Q: The target is a bacterial DUF4399 domain-containing protein.

Target sequence: MKQFTQLAGIFTLLFSAAIYAEDSKVFFIEPSNGDTVDQTFEVVFGISGMTLAPAGTYEAGTGHHHLIIDSPLPDLTMPVPATKKHLHFGKAQDRVKITLEPGKHTLQMILGDGNHIPHKAPIYSEIIVIEVRP

Starting binder sequence: QQQEQQQYQQAQQQAIDQAEQLVQQAQQQGQQPRRRFRYRYRFRIRREGRPDEDEEIDLEIQPNGRLWFYN

In silico complex, binder last:
Amino acid sequence: MKQFTQLAGIFTLLFSAAIYAEDSKVFFIEPSNGDTVDQTFEVVFGISGMTLAPAGTYEAGTGHHHLIIDSPLPDLTMPVPATKKHLHFGKAQDRVKITLEPGKHTLQMILGDGNHIPHKAPIYSEIIVIEVRP
Amino acid sequence: QQQEQQQYQQAQQQAIDQAEQLVQQAQQQGQQPRRRFRYRYRFRIRREGRPDEDEEIDLEIQPNGRLWFYN
């Protein structure tokens, strides 16, 4: 009886640790890679392994979304720049309607910390390519 | 809530546009920034059935004319 109690306790601790060990990622819920969209469309952001929090939050495991449009990843050691191609969601938003000109566009997400700086192990999505209707 | 998010995003674009115009005007007058400056863009969020909310977007203008969000 005592041996089973100790094994159950050890097993419970290992099980609890496994529940909290998952990779951090961000991804597009909408649109999907290869989608054709209207000029004004909704972008819906997905996240796992991290908690959305507003800018100015410095707790470990938190961040906020940045949307990169028609641009490569910025310098990952500096704040994400404030440009028309780098949208900042510092109120912990998880979606937005944007308007783009007709044609092909690339979208990519990257998470930033409370100072808008990408995490040391950067968390960014794959690049998706969309077609915007005339 | 979604309408408030759109208003915030539009204000962000307006703040960037205004700050870039200031940098362009300074460059055209031969005045390049030598230190970082803060540009504060104030706006109001319209809230259906609730009082309007005053908001502020703070940009930092770098010496090279690049912009960062301050907060």

A: All structures and binding changes here are computed predictions, not measurements.

Q: How does the binder fare with Gln5Tyr+Tyr8Asn+Gln12Tyr in its first helix?

A: It comes out far behind the starting design, which remains the parent, the best design so far. In the parent, binder Gln5 rests against target Gln93, Tyr8 lies against target Lys91, and Gln12 hydrogen-bonds to the backbone of target His88. The new design has no reliable predicted pose, and no single substitution can be blamed.

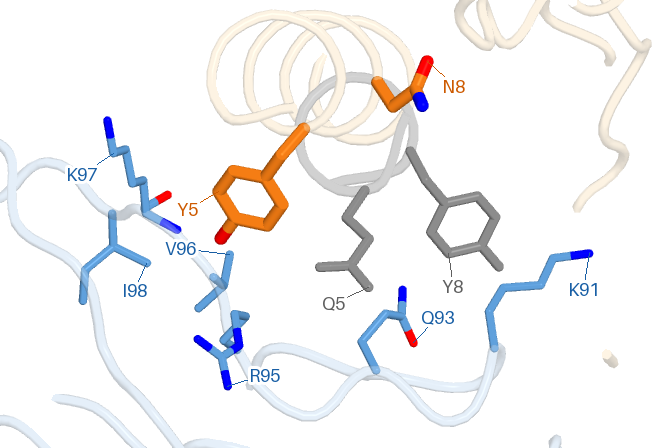
Gln5Tyr and Tyr8Asn laid onto the parent's pose, with old side chains gray, new ones orange, and target residues, including Lys91 and Gln93, blue. These views use one predicted model apiece and draw its polar contacts as dashes; the text follows the consensus of the predictions, so the two can differ.

Q: What about Tyr8Trp alone?

A: The calculation strongly disfavors it. Tyrosine lies against target Lys91, whereas with tryptophan the binder cannot be placed with confidence. The larger ring may not fit beside that lysine.

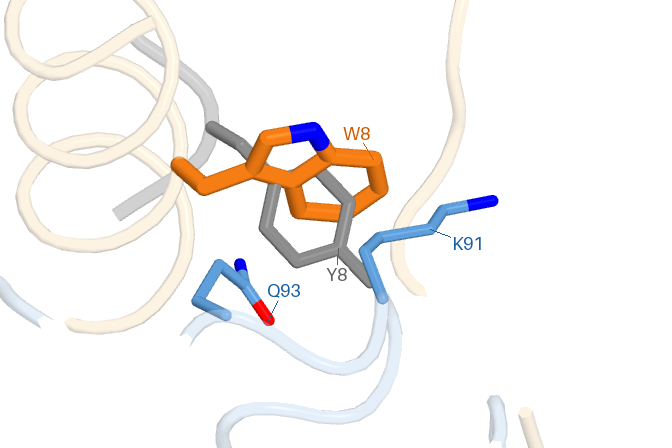
Tyr8Trp beside target Lys91 and Gln93.

Q: And Leu67Ile, in the third strand?

A: It comes out about level, so the parent stays. Both residues make a backbone-to-backbone hydrogen bond with target Ala82, which needs no particular side chain. Isoleucine adds packing against Ala82, while binder Asn71 loses its backbone hydrogen bond to target His116.

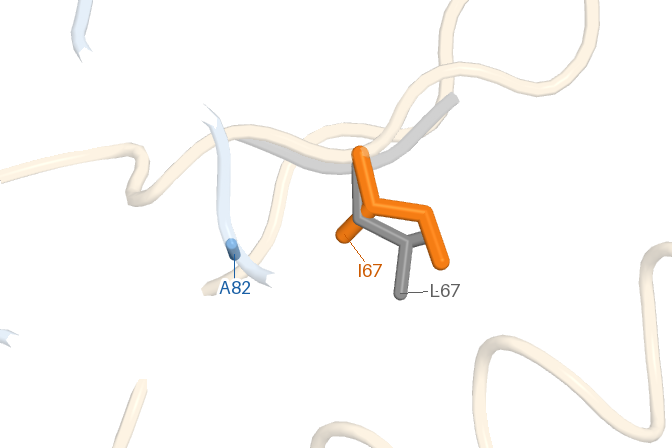
Leu67Ile beside target Ala82.

Q: What does Gln6Asn+Glu55Ile+Phe69Leu do?

A: This design falls behind in the prediction. The shorter Asn6 only grazes target Lys97, losing glutamine's hydrogen bond to its backbone. Ile55 cannot replace glutamate's salt bridge with target Lys91. Leu69 still meets target His88 and His116 but no longer Ala82. Any of these losses could contribute.

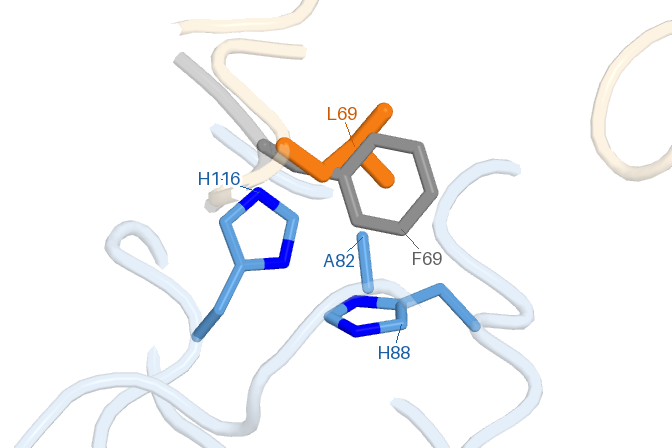
Phe69Leu among target Ala82, His88 and His116.

Q: How about Gln9Asp, in the helix?

A: It is heavily disfavored by the calculation. Glutamine sits against target Phe89 and Val96, while the aspartate design has no dependable pose. A short, charged side chain is probably costly to shield from water beside these nonpolar residues.

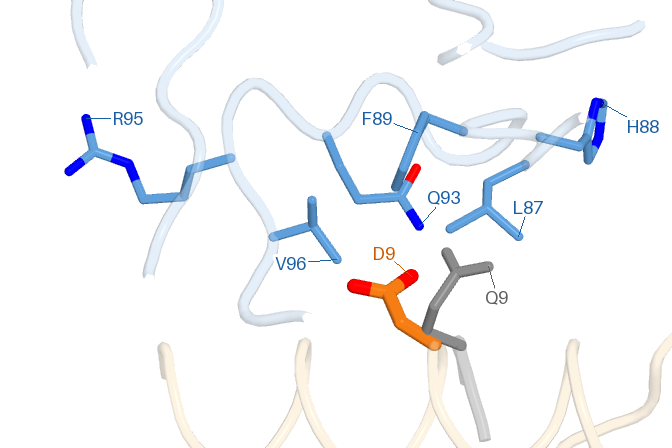
Gln9Asp with nearby target residues, including Phe89 and Val96.

Q: What happens with Gln9Tyr+Glu55Tyr+Trp68Arg?

A: The prediction puts it behind the parent. Tyr9 keeps target Val96, trades Phe89 for Leu87 and Ile98, and hydrogen-bonds to the Thr99 backbone. Tyr55 touches target Lys91 without the salt bridge, and Arg68 keeps target Pro79 but loses Met78. Binder Tyr8 also shifts from target Lys91 to Gln93, and binder Gln6 loses its hydrogen bond. The individual effects cannot be separated.

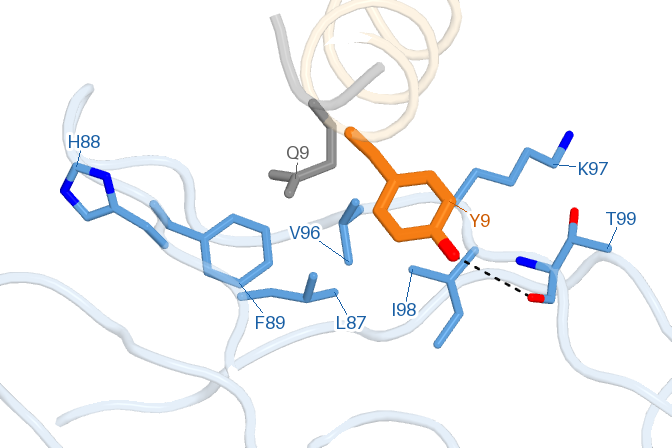
Gln9Tyr near target Leu87, Val96, Ile98 and Thr99.

Q: And Tyr70Leu, in the loop at the binder's end?

A: It comes out ahead in the prediction and becomes the parent. Neither side chain holds a consistent contact with the target, so the contacts do not explain the gain.

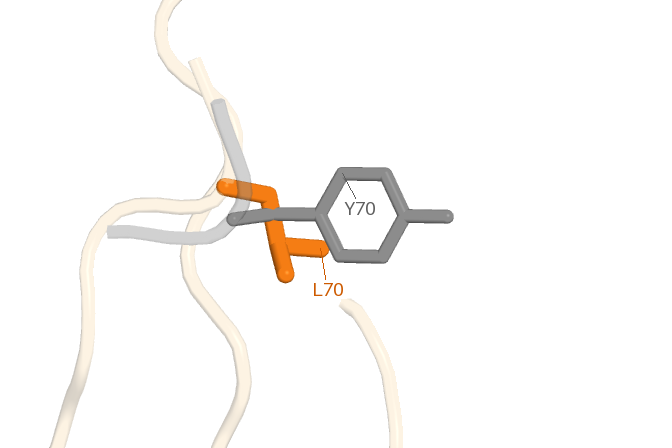
Tyr70Leu, with no target residue close enough to draw.

Q: How does Gln9Phe compare with this parent?

A: The calculation rates them about even, and Gln9 stays. In this parent, glutamine hydrogen-bonds to the backbone of target His88 and touches Phe89 and Val96. Phenylalanine instead lies against target Leu87, Val96 and Ile98. Its nonpolar packing may compensate for the missing hydrogen bond.

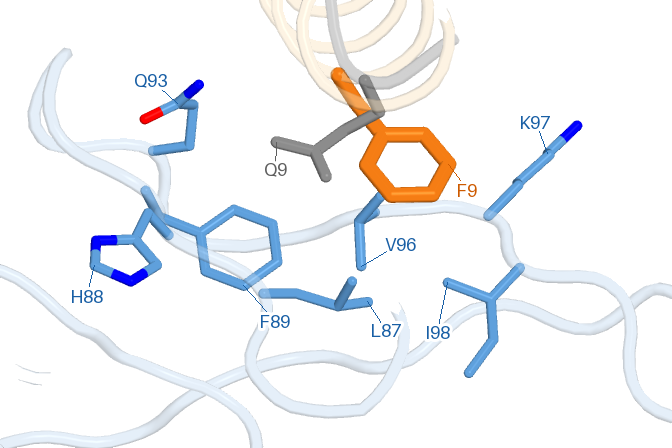
Gln9Phe near target Leu87, His88, Phe89, Val96 and Ile98.

Q: What about Phe69Trp, in the third strand?

A: The calculation favors it, and it is carried forward. Tryptophan meets the same target residues as phenylalanine, Ala82, His88 and His116, and its broader ring plausibly covers them better. Nearby, binder Gln12 gains a hydrogen bond to the His88 side chain, and binder Leu67 settles against Ala82.

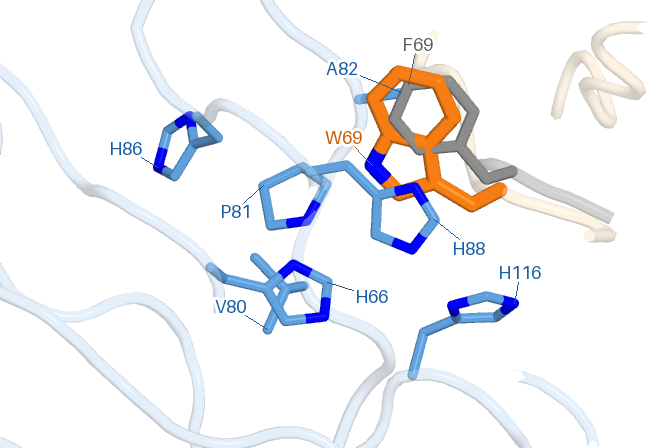
Phe69Trp with surrounding target residues, including Ala82, His88 and His116.

Q: What comes of Tyr8Lys+Gln12His+Leu70Met?

A: It lands far behind in the prediction, with no trustworthy pose. The parent's Tyr8 lies against target Lys91, where another lysine might be repelled, and histidine may not reproduce Gln12's hydrogen bonding to target His88. Binder Leu70 only brushes target His116. Which substitution matters most is unresolved.

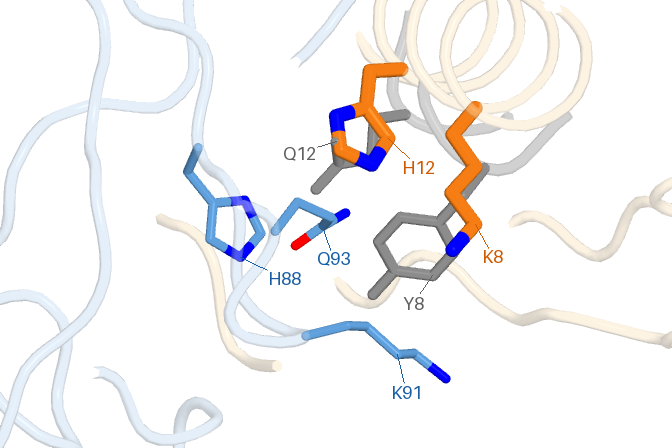
Gln12His and Tyr8Lys near target His88, Lys91 and Gln93.

Q: And Leu59Phe, in the second strand?

A: This design is strongly disfavored by the calculation. Leucine hardly reaches target Ala82, while phenylalanine presses against it. However, binder Ile16 loses its own contact with Ala82, and Gln12 loses its bond to the target His88 side chain. The ring may disturb the neighboring helix.

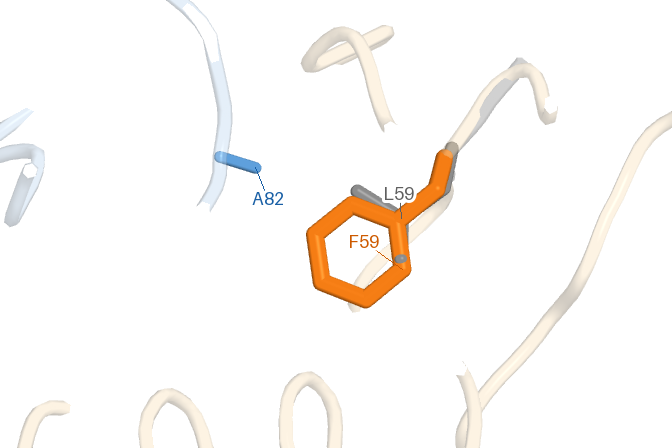
Leu59Phe beside target Ala82.

Q: How does Gln9Arg fare?

A: It trails the parent in the prediction. Arginine keeps target Val96 and reaches Ile98 and the Lys97 backbone, but gives up Phe89 and the His88 backbone. Binder Gln12 also loses its bond to the His88 side chain. Together with aspartate and phenylalanine, this suggests that the site accepts a nonpolar ring more readily than either charge.

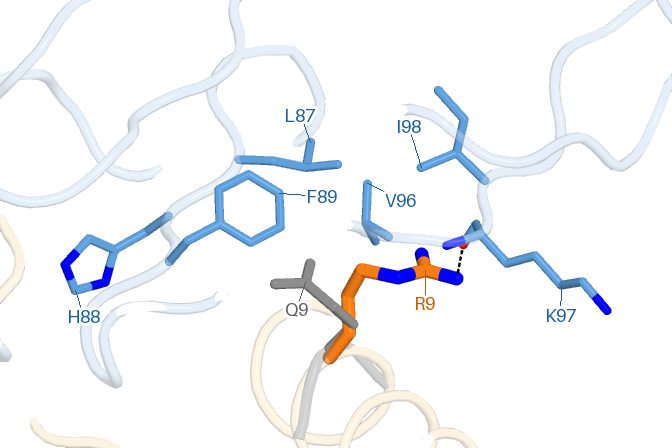
Gln9Arg near target Phe89, Val96, Lys97 and Ile98.

Q: What about Gln2Asp, at the start of the helix?

A: The prediction is essentially unchanged, and the parent stays. A hydrogen bond to target Glu42 gives way to neighboring negative charges. Water around the helix tip may soften their repulsion.

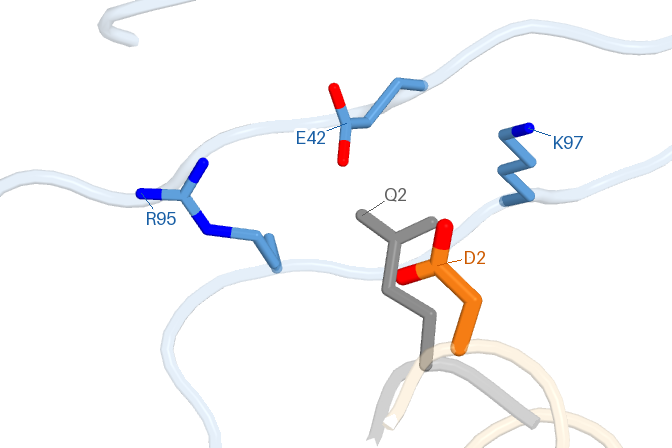
Gln2Asp near target Glu42, Arg95 and Lys97.

Q: And Gln13Val, farther along?

A: The calculation disfavors it. Glutamine only skims target Lys84 and Leu87, whereas valine sits against Lys84. Yet binder Gln6 and Gln9 lose their hydrogen bonds to the target backbone, and Gln9 leaves target Phe89. Valine branches close to the backbone and suits helices poorly, so it may shift this one.

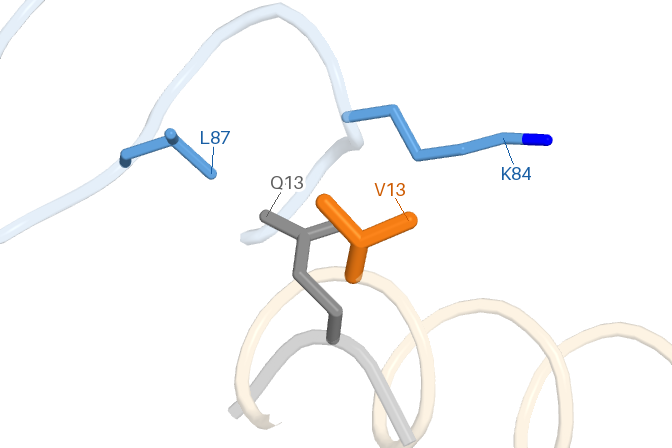
Gln13Val near target Lys84 and Leu87.

Q: What does Gln5Leu+Gln62Asp+Leu67Met do?

A: It moves ahead in the prediction and becomes the parent. Leu5 keeps target Gln93 and adds Lys91, whose long hydrocarbon stem can suit leucine. Position 62, in the second strand, has no lasting target contact before or after. Met67 retains the backbone bond with target Ala82 but loses the packing there. Elsewhere, binder Glu20 gains a salt bridge with target Lys84, and Trp68 exchanges target Met78 for Val80 and Pro81. The credit belongs to the combination.

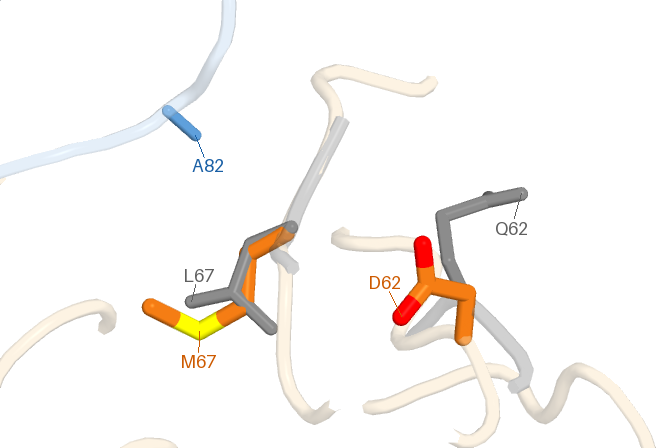
Leu67Met and Gln62Asp, shown with target Ala82.

Q: How about Gln12Ser?

A: It comes out behind in the prediction. Glutamine hydrogen-bonds to both the backbone and side chain of target His88. Serine makes no persistent target contact, probably because it is too short to span the gap.

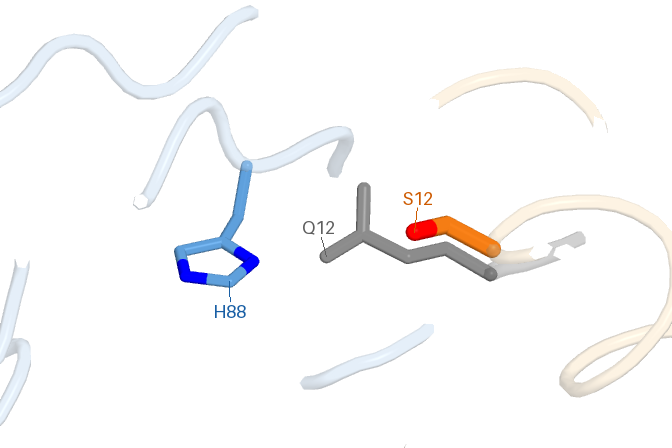
Gln12Ser near target His88.

Q: And Leu59Gln?

A: The calculation puts it far behind the parent. Like phenylalanine, glutamine makes closer contact with target Ala82, while binder Gln12 loses its bond to the target His88 side chain. Since an aromatic and a polar replacement both fare badly, leucine may support the binder's own fold.

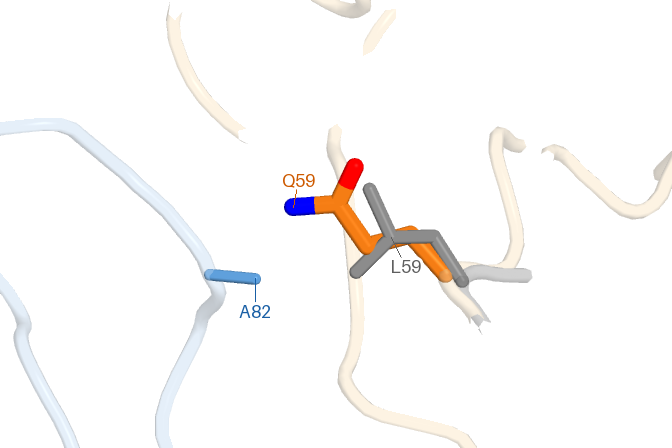
Leu59Gln beside target Ala82.

Q: Which design is best overall?

A: The one carrying Gln5Leu+Gln62Asp+Leu67Met+Phe69Trp+Tyr70Leu. It comes out far ahead of the start in the prediction, with a confidently modelled interface.

Final sequence: QQQELQQYQQAQQQAIDQAEQLVQQAQQQGQQPRRRFRYRYRFRIRREGRPDEDEEIDLEIDPNGRMWWLN

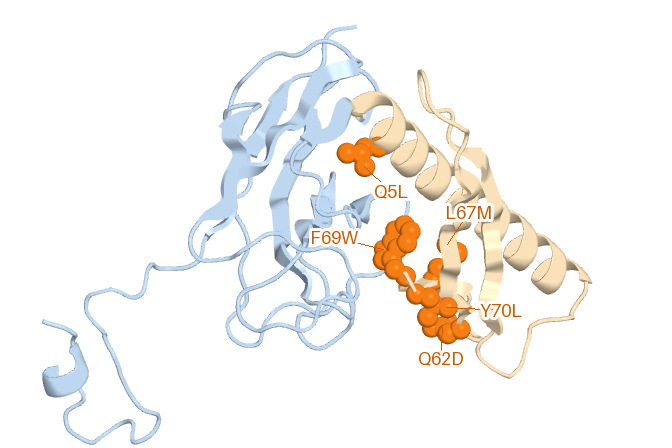
The final complex, with the target pale blue, the binder pale orange, and side chains that differ from the start as orange spheres.

Q: What does this target want from a binder?

A: Along the binder's helix, the predictions favor glutamines at 6 and 12, long enough to hydrogen-bond with the backbone of target Lys97 and with target His88. Position 9 does best uncharged, as glutamine or phenylalanine, against target Val96. In the best design, binder Leu5, Tyr8 and Glu55 surround target Lys91 with packing and an opposite charge, while binder Asp17 and Glu20 pair with target Lys84, though most of these contributions are not isolated.

In the third strand, the favored arrangement bonds the backbone at 67 to target Ala82, lays Trp68 over target Pro79, Val80 and Pro81, and sets Trp69 against target Ala82, His88 and His116. Leucine is preferred to tyrosine at 70, for no evident contact reason.

The predictions argue against a charge at binder position 9, tryptophan at 8, serine at 12, valine at 13, and phenylalanine or glutamine at 59. At 13 and 59, the added contact appears not to be worth the hydrogen bonding lost elsewhere.